Binding this macro domain-containing protein, from an unclassified Kyanoviridae virus, means covering a chemically mixed surface. The site spans a helix, neighbouring strands and a loop, with oily and aromatic side chains scattered among charged ones. A binder has to bury the first kind without stranding the second.

The target sequence: MKIVSGDLIKLAEEGCFDVIFHGCNCFHVMGGGIARQLADKYPQVARADKLSGYGDKNKLGTFSQVRVKASNGNIFTVKNVYTQYRPSYGNDVFVYGAFKEFLDLQVDYLSCMTIPKSRPKERLGFPMIGAGLAGGDWSRILPMIEDFANQVEEYADVTIVEYLPNT

The starting design, a 63-residue minibinder: EDLLLIELVDLNAEMIENFYLFKKYKKEGAEQKIIDAPFNKFLELKKKYDEVYEERQKKLAAQ

Computed backbone of the complex, before any changes:
Amino acid sequence: MKIVSGDLIKLAEEGCFDVIFHGCNCFHVMGGGIARQLADKYPQVARADKLSGYGDKNKLGTFSQVRVKASNGNIFTVKNVYTQYRPSYGNDVFVYGAFKEFLDLQVDYLSCMTIPKSRPKERLGFPMIGAGLAGGDWSRILPMIEDFANQVEEYADVTIVEYLPNT
Amino acid sequence: EDLLLIELVDLNAEMIENFYLFKKYKKEGAEQKIIDAPFNKFLELKKKYDEVYEERQKKLAAQ
């Protein structure tokens, strides 16, 4: 697993990732952080989310997804990961159990997908998911991603992209 | 246009959906044939994915 500084969306547009993730609420709101940036640039991200149930707690631990195409022709998938119920901020709203359930589903999927030969590993890009407006504890979330990365090491390369406001 | 890459992305999305249904029905304790239907579809799609993947690799190698 790698941790790099940068802009997750720009790196995906440059062809660094096959799949990127971001945290979503269950109420169809993409008003802040990386979710807003994705919805503004790729409206199909918000449209994919709106196909899911409004205010449906059963979405927690699940996801929606959509293929996007950057202006340079690069293609990547965006996964809307339902890690919080309400579209709020400043209140411990991140649901760790939902994120764990999502990660466990990805482990099972990737392990069943494997042809163990010449197929290149899937390149997965994570933001500092849950640590921003969701009020999650990054010291708790980071180990969850590290454990996931270890479980899928044969099938995928996991990168965390940290937004750092210096250098 | 890379039409085979688009097909691979679309096949992968359908595979994920069927795999999710398989896990959901298994967790809910559904009848075995209800559980097996999405898993058998996943295996069918995986076979198609592998065939398209190999075709694309041959085309890339010919360039």

Every structure and binding outcome here is predicted, and none is measured. The binder meets the target with two helices, and each variant is compared with the template, the best design so far. Edits always name binder residues.

## Positions 6 and 20

Does I6D/Y20S make the predicted complex less stable? Yes, it does. On the first helix, Ile6 grazes the target's Arg67 and Ile75, while Tyr20 rests on its Thr62 and Leu105. The variant has no reliable pose. Losing the ring's nonpolar surface is a plausible cause, but the new aspartate could also be responsible.

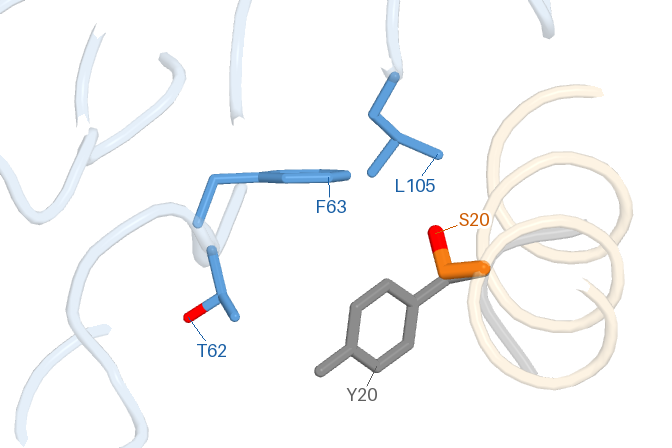
Y20S beside Thr62, Phe63 and Leu105, with the old side chain gray, the new one orange and target residues blue. Throughout, dashed lines are the polar contacts of just the one model drawn; the discussion ignores those that don't recur across predictions.

## Position 19

Would the binder be expected to bind better or worse after F19W? Much worse. Phe19 lies against the target's helix, touching Leu105, Asp108, Tyr109 and Cys112. With tryptophan, no convincing placement emerges, which suggests that the fused rings are the wrong size or shape for this spot.

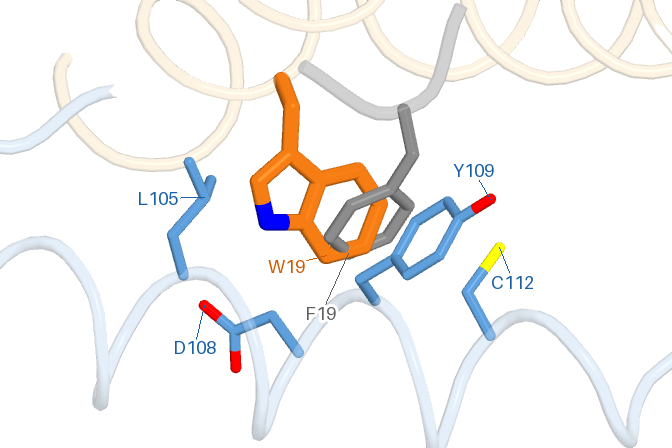
F19W with the target's Leu105, Asp108, Tyr109 and Cys112.

## Positions 9 and 53

Does V9I/Y53F rate as positive, negative or null for predicted affinity? Strongly positive, most likely. Val9 touches the target's Arg67, and isoleucine, one carbon larger, also reaches Ile75. The binder's Ile6 settles onto Ile75 too, while its Phe42 loses contact with Cys112. On the second helix, Phe53 keeps the tyrosine's contacts with the target's Arg119 and Pro120. Fuller packing over the strands may explain the gain, though neither edit is tested alone. Both enter the template.

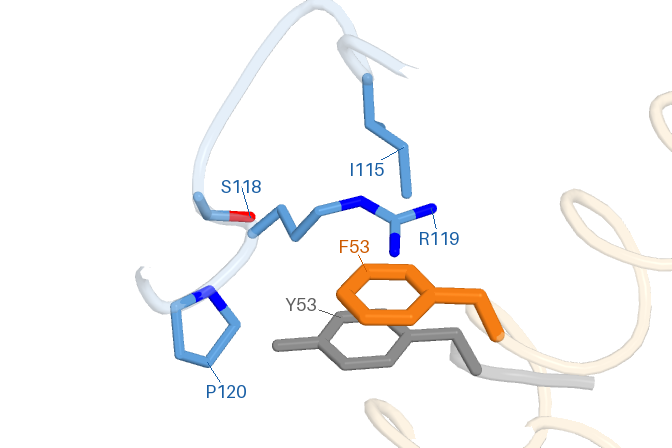
Y53F with the target's Ile115, Ser118, Arg119 and Pro120.

## Positions 17 and 37

Is the E17Y/A37K variant predicted to bind worse? Yes, far worse. Glu17 only brushes the target's Gln65, and Ala37 has no lasting contact with the target. The variant finds no dependable pose, and such sparse contacts do not explain why.

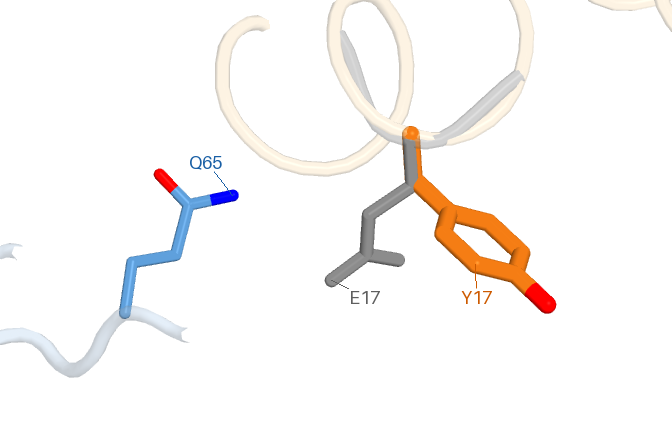
E17Y near the target's Gln65, with the variant overlaid on the earlier pose.

## Position 13

Should we agree that A13M makes a better predicted binder than the template? Yes, by a wide margin. Ala13 sits against the target's Gln65 and shares a backbone hydrogen bond with it. Methionine keeps both interactions and extends to Val66 and Thr77, while the binder's Glu17 gains a hydrogen bond to Gln65. The flexible, nonpolar chain appears to cover strand surface that alanine cannot reach. A13M is carried forward.

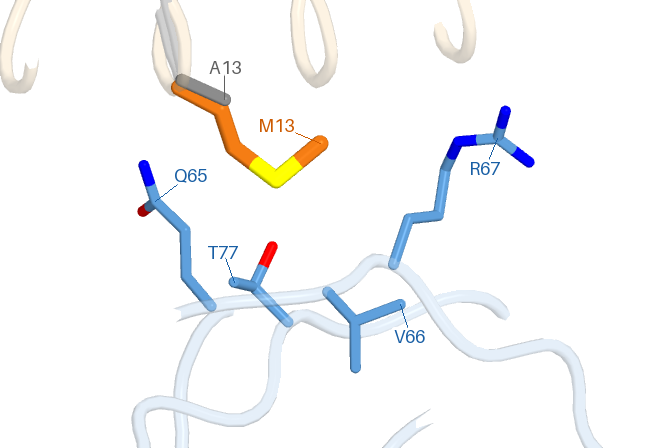
A13M with the target's Gln65, Val66, Arg67 and Thr77.

## Position 42

Is the modelled effect of F42Y on affinity positive, negative or null? Sharply negative. Phe42, on the second helix, leans on the target's Tyr109. Tyrosine adds just a hydroxyl, yet the complex no longer has a trustworthy pose. There may be no room or hydrogen-bond partner for that extra group.

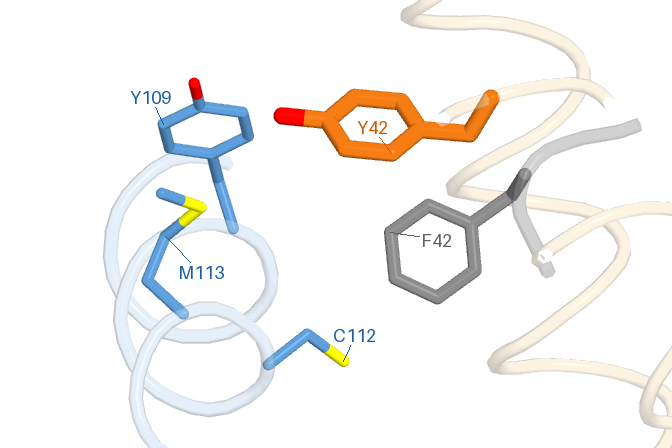
F42Y with the target's Tyr109, Cys112 and Met113.

## Positions 16 and 46

Does I16W/K46M destabilize the computed association? Yes, severely. Like Ile16, Trp16 touches the target's Phe63 and Tyr109. Met46 keeps the lysine's contact with the target's Met113 but cannot make its hydrogen bond to the Ile115 backbone. The binder also adopts a different pose, perhaps because of the bulky ring, the missing bond or both.

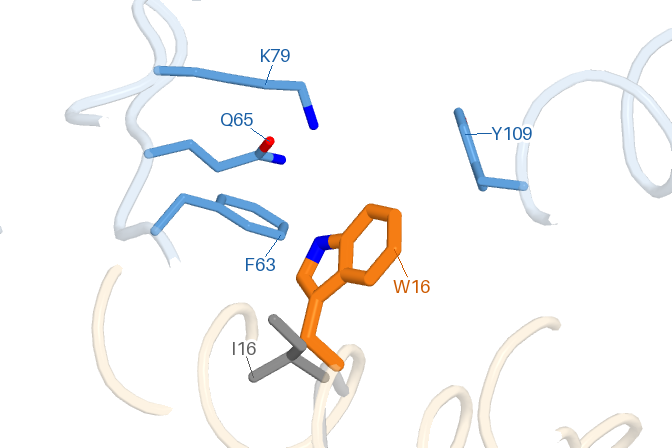
I16W with the target's Phe63, Gln65, Lys79 and Tyr109, with the old binder overlaid on the new pose.

## Positions 10 and 42

Would D10K/F42I leave predicted binding better or worse? Far worse, apparently. Asp10 forms a salt bridge with the target's Arg67, whereas lysine shares the arginine's charge and holds no steady contact. Ile42 touches the target's Met113 in place of Tyr109, and the pose changes. The charge reversal is a natural suspect, though it is not isolated here.

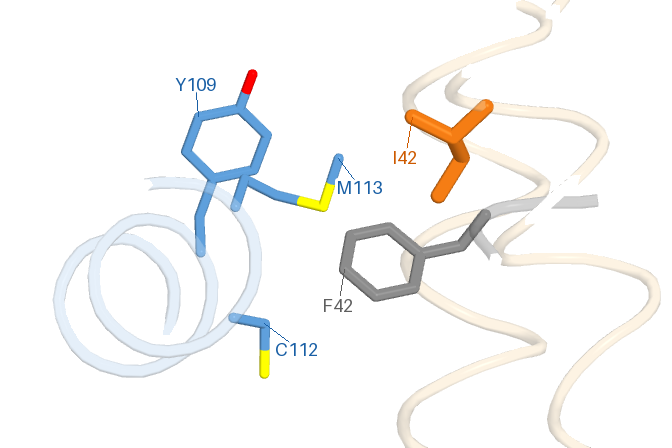
F42I with the target's Tyr109, Cys112 and Met113.

## Positions 42 and 50

How does F42N/D50S rate for predicted affinity? Null, most likely. Asn42 gives up the contact with the target's Tyr109, and Ser50 loses the aspartate's faint touch on Pro116. Meanwhile, the binder's Tyr49 picks up the target's Ile115. The ring at 42 thus seems dispensable in this pairing, so the trouble with tyrosine may lie in what it adds.

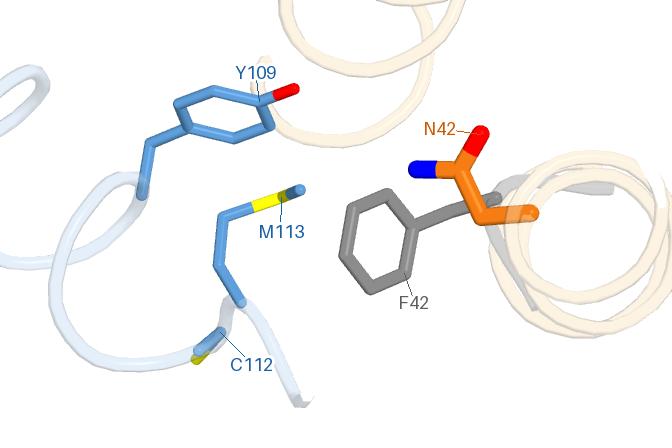
F42N with the target's Tyr109, Cys112 and Met113.

## Position 10

Is the D10N variant expected to bind worse? Yes, much worse. Asparagine is nearly the same shape as aspartate but lacks the charge for a salt bridge to the target's Arg67, and no reliable pose remains. This lone edit points to the negative charge as what matters, consistent with the D10K/F42I result.

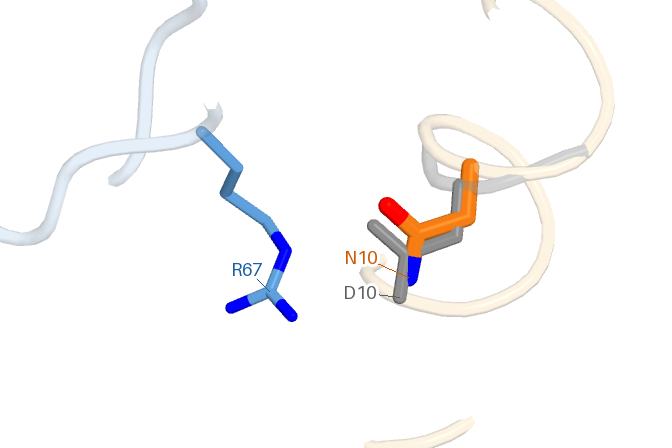
D10N near the target's Arg67, with the variant overlaid on the earlier pose.

## Positions 16 and 46 again

Is it fair to call I16N/K46A a better binder than the template? No, it is predicted to bind worse. Asn16 still touches the target's Phe63 and Tyr109 and adds a hydrogen bond to Gln106, but Ala46 loses both Met113 and the Ile115 backbone. New contacts from the binder's Met13 to Arg67 and Lys23 to Leu105 do not compensate. The cost could come from putting an amide among aromatic rings or from shortening the lysine.

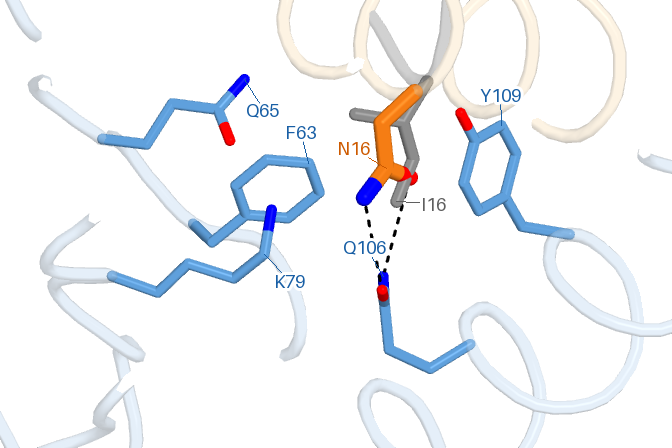
I16N with the target's Phe63, Gln65, Lys79, Gln106 and Tyr109.

## Positions 9 and 50

Is the computed effect of I9S/D50L on affinity positive, negative or null? About null. Ser9 only skims the target's Arg67, Ile75 and Thr77, and the binder's Leu5 replaces Ile6 against Ile75. Leu50 meets the target's Ile115 and Pro116, while the binder's Lys46 gains a hydrogen bond to the Cys112 backbone. Gains along the loop may offset losses over the strands.

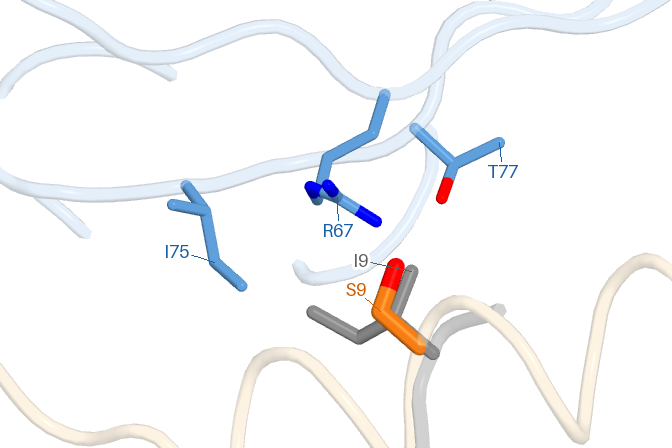
I9S with the target's Arg67, Ile75 and Thr77.

## Positions 12 and 20

Does N12F/Y20H make the modelled association less stable? Yes, far less. Asn12 nestles against the target's Tyr109 and hydrogen-bonds with it, including through backbone. A phenyl side chain cannot replace the amide's bonding, and histidine offers Thr62 and Leu105 a smaller, more polar ring than Tyr20 does. Either change could account for the lack of a credible pose.

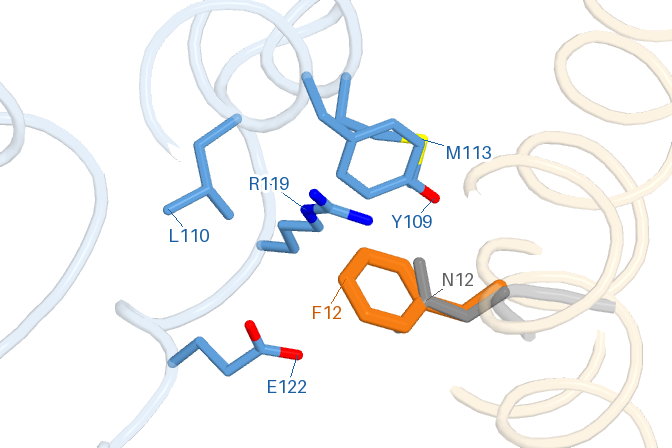
N12F with the target's Tyr109, Leu110, Met113, Arg119 and Glu122, with the variant overlaid on the earlier pose.

## Position 53

Would predicted binding be better or worse after F53R? Neither, it should be similar. Arginine loses the ring's contact with the target's Pro120 but still lies along Arg119, and it hydrogen-bonds to the Ser118 backbone. That bond may balance the cost of bringing two positive charges together.

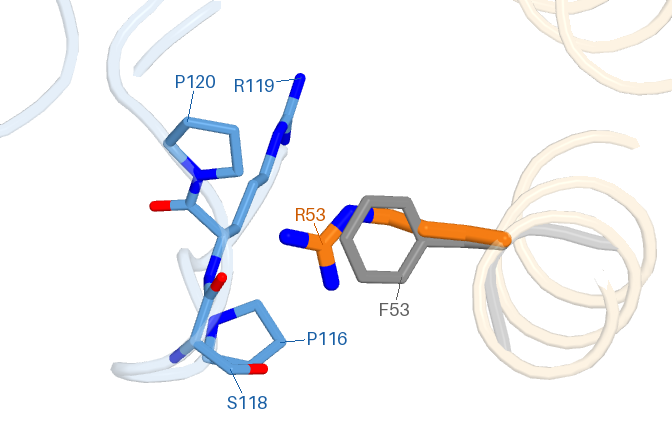
F53R with the target's Pro116, Ser118, Arg119 and Pro120.

## Positions 13 and 49

Does M13K/Y49F rate as positive, negative or null for expected affinity? Strongly negative, most likely. Lysine puts a charge where Met13 covers the target's Gln65, Val66 and Thr77, close to the positive Arg67. Tyr49, which rests on the target's Met113 and Arg119, loses its hydroxyl. With no dependable pose, the misplaced charge is only a plausible explanation.

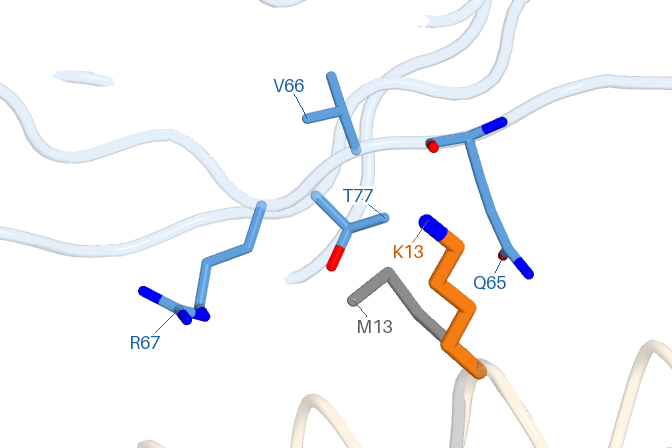
M13K with the target's Gln65, Val66, Arg67 and Thr77, with the variant overlaid on the earlier pose.

## Positions 13 and 50

Is the M13S/D50Y variant predicted to bind worse? No, about equally. Ser13 keeps its interactions with the target's Gln65 but lets go of Val66 and Thr77. Tyr50 lies on the target's Thr114 and Pro116 and hydrogen-bonds to the Thr114 backbone. The binder's Lys46 gains a bond to the Cys112 backbone, while its Phe53 loses Pro120. Since methionine helps on its own, the tyrosine may be making up for its absence.

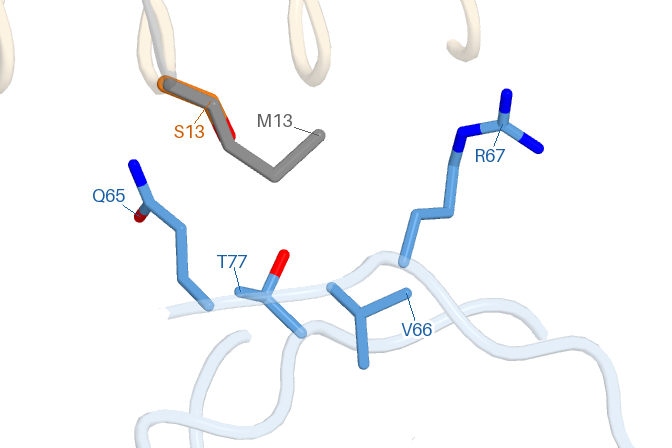
M13S with the target's Gln65, Val66, Arg67 and Thr77.

## Positions 12 and 42

Should we agree that N12L/F42K improves on the template? No, predicted binding is far worse. Leucine resembles Asn12 in size, but its side chain cannot hydrogen-bond to the target's Tyr109. Lysine brings a charge to where Phe42 meets that same residue, and no convincing pose results. Both nonpolar replacements at 12 accompany large losses, although each has a partner edit.

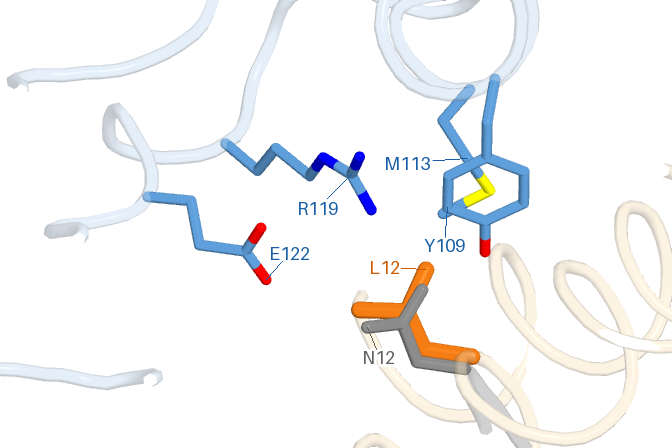
N12L with the target's Tyr109, Met113, Arg119 and Glu122, with the variant overlaid on the earlier pose.

## Positions 16 and 50

Is the predicted effect of I16F/D50N on affinity positive, negative or null? Positive. Phe16 keeps the target's Phe63 and Tyr109 and adds Lys79, Phe102, Leu105 and Gln106. The binder's Glu17 and Tyr20 also close onto Phe63, and its Met13 onto Arg67. Asn50 just grazes the target's Ile115 and Pro116. A single ring seems to fit the space between helix and strands, though the two edits share the result. Both join the template.

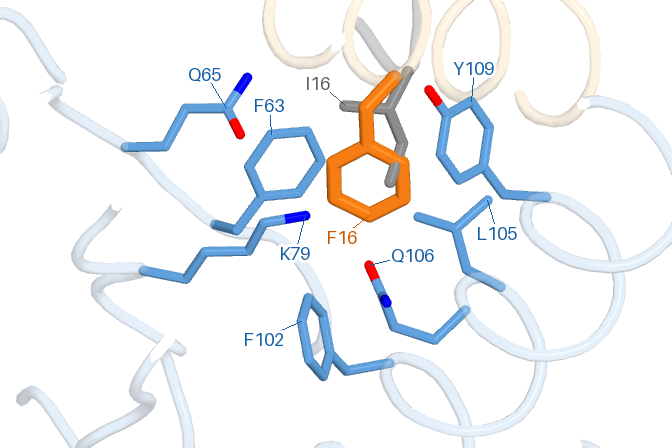
I16F with the target's Phe63, Gln65, Lys79, Phe102, Leu105, Gln106 and Tyr109.

## Position 19 again

Does F19Y make the computed complex less stable? No, stability is about the same, and the template keeps Phe19. Tyrosine touches the same target residues: Leu105, Asp108, Tyr109 and Cys112. This position appears to accept a hydroxyl, though not tryptophan's second ring.

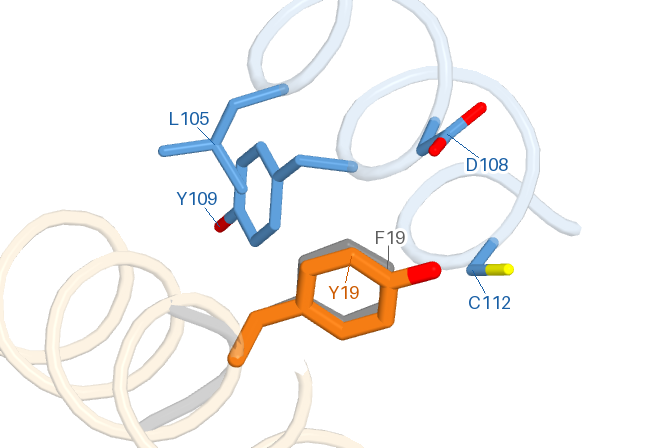
F19Y with the target's Leu105, Asp108, Tyr109 and Cys112.

## What the target asks of a binder

The best design carries V9I/A13M/I16F/D50N/Y53F. It has a confidently modelled interface and is predicted to bind far better than the starting design.

Its sequence: EDLLLIELIDLNMEMFENFYLFKKYKKEGAEQKIIDAPFNKFLELKKKYNEVFEERQKKLAAQ

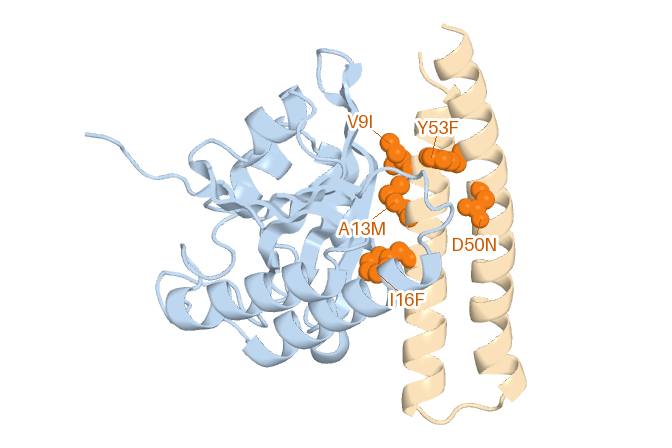
The final complex, with the target pale blue, the binder pale orange and side chains that differ from the start as orange spheres.

The predictions favor a first helix that lays nonpolar side chains across the target's strands and helix. These are isoleucines at 6 and 9 over Ile75, methionine at 13 over Val66 and Thr77, phenylalanine at 16 by Phe63 and Tyr109, and a six-membered ring at 19 against Leu105 and Cys112. They also favor a negative charge at 10 for the target's Arg67. With less direct evidence, they support keeping the binder's Asn12 bonded to Tyr109, Tyr20 on Leu105, and Lys46 and Tyr49 on Met113. The binder's Lys23 and Lys27 pair with Asp108 and Glu101, but remain untested.

Along the target's loop, binder positions 50 and 53 appear to tolerate varied chemistry. The clearest things to avoid are tryptophan at 19, tyrosine at 42 and loss of the charge at 10. On the evidence of paired edits, the predictions also disfavor nonpolar residues at 12, lysine at 13, and tryptophan or asparagine at 16.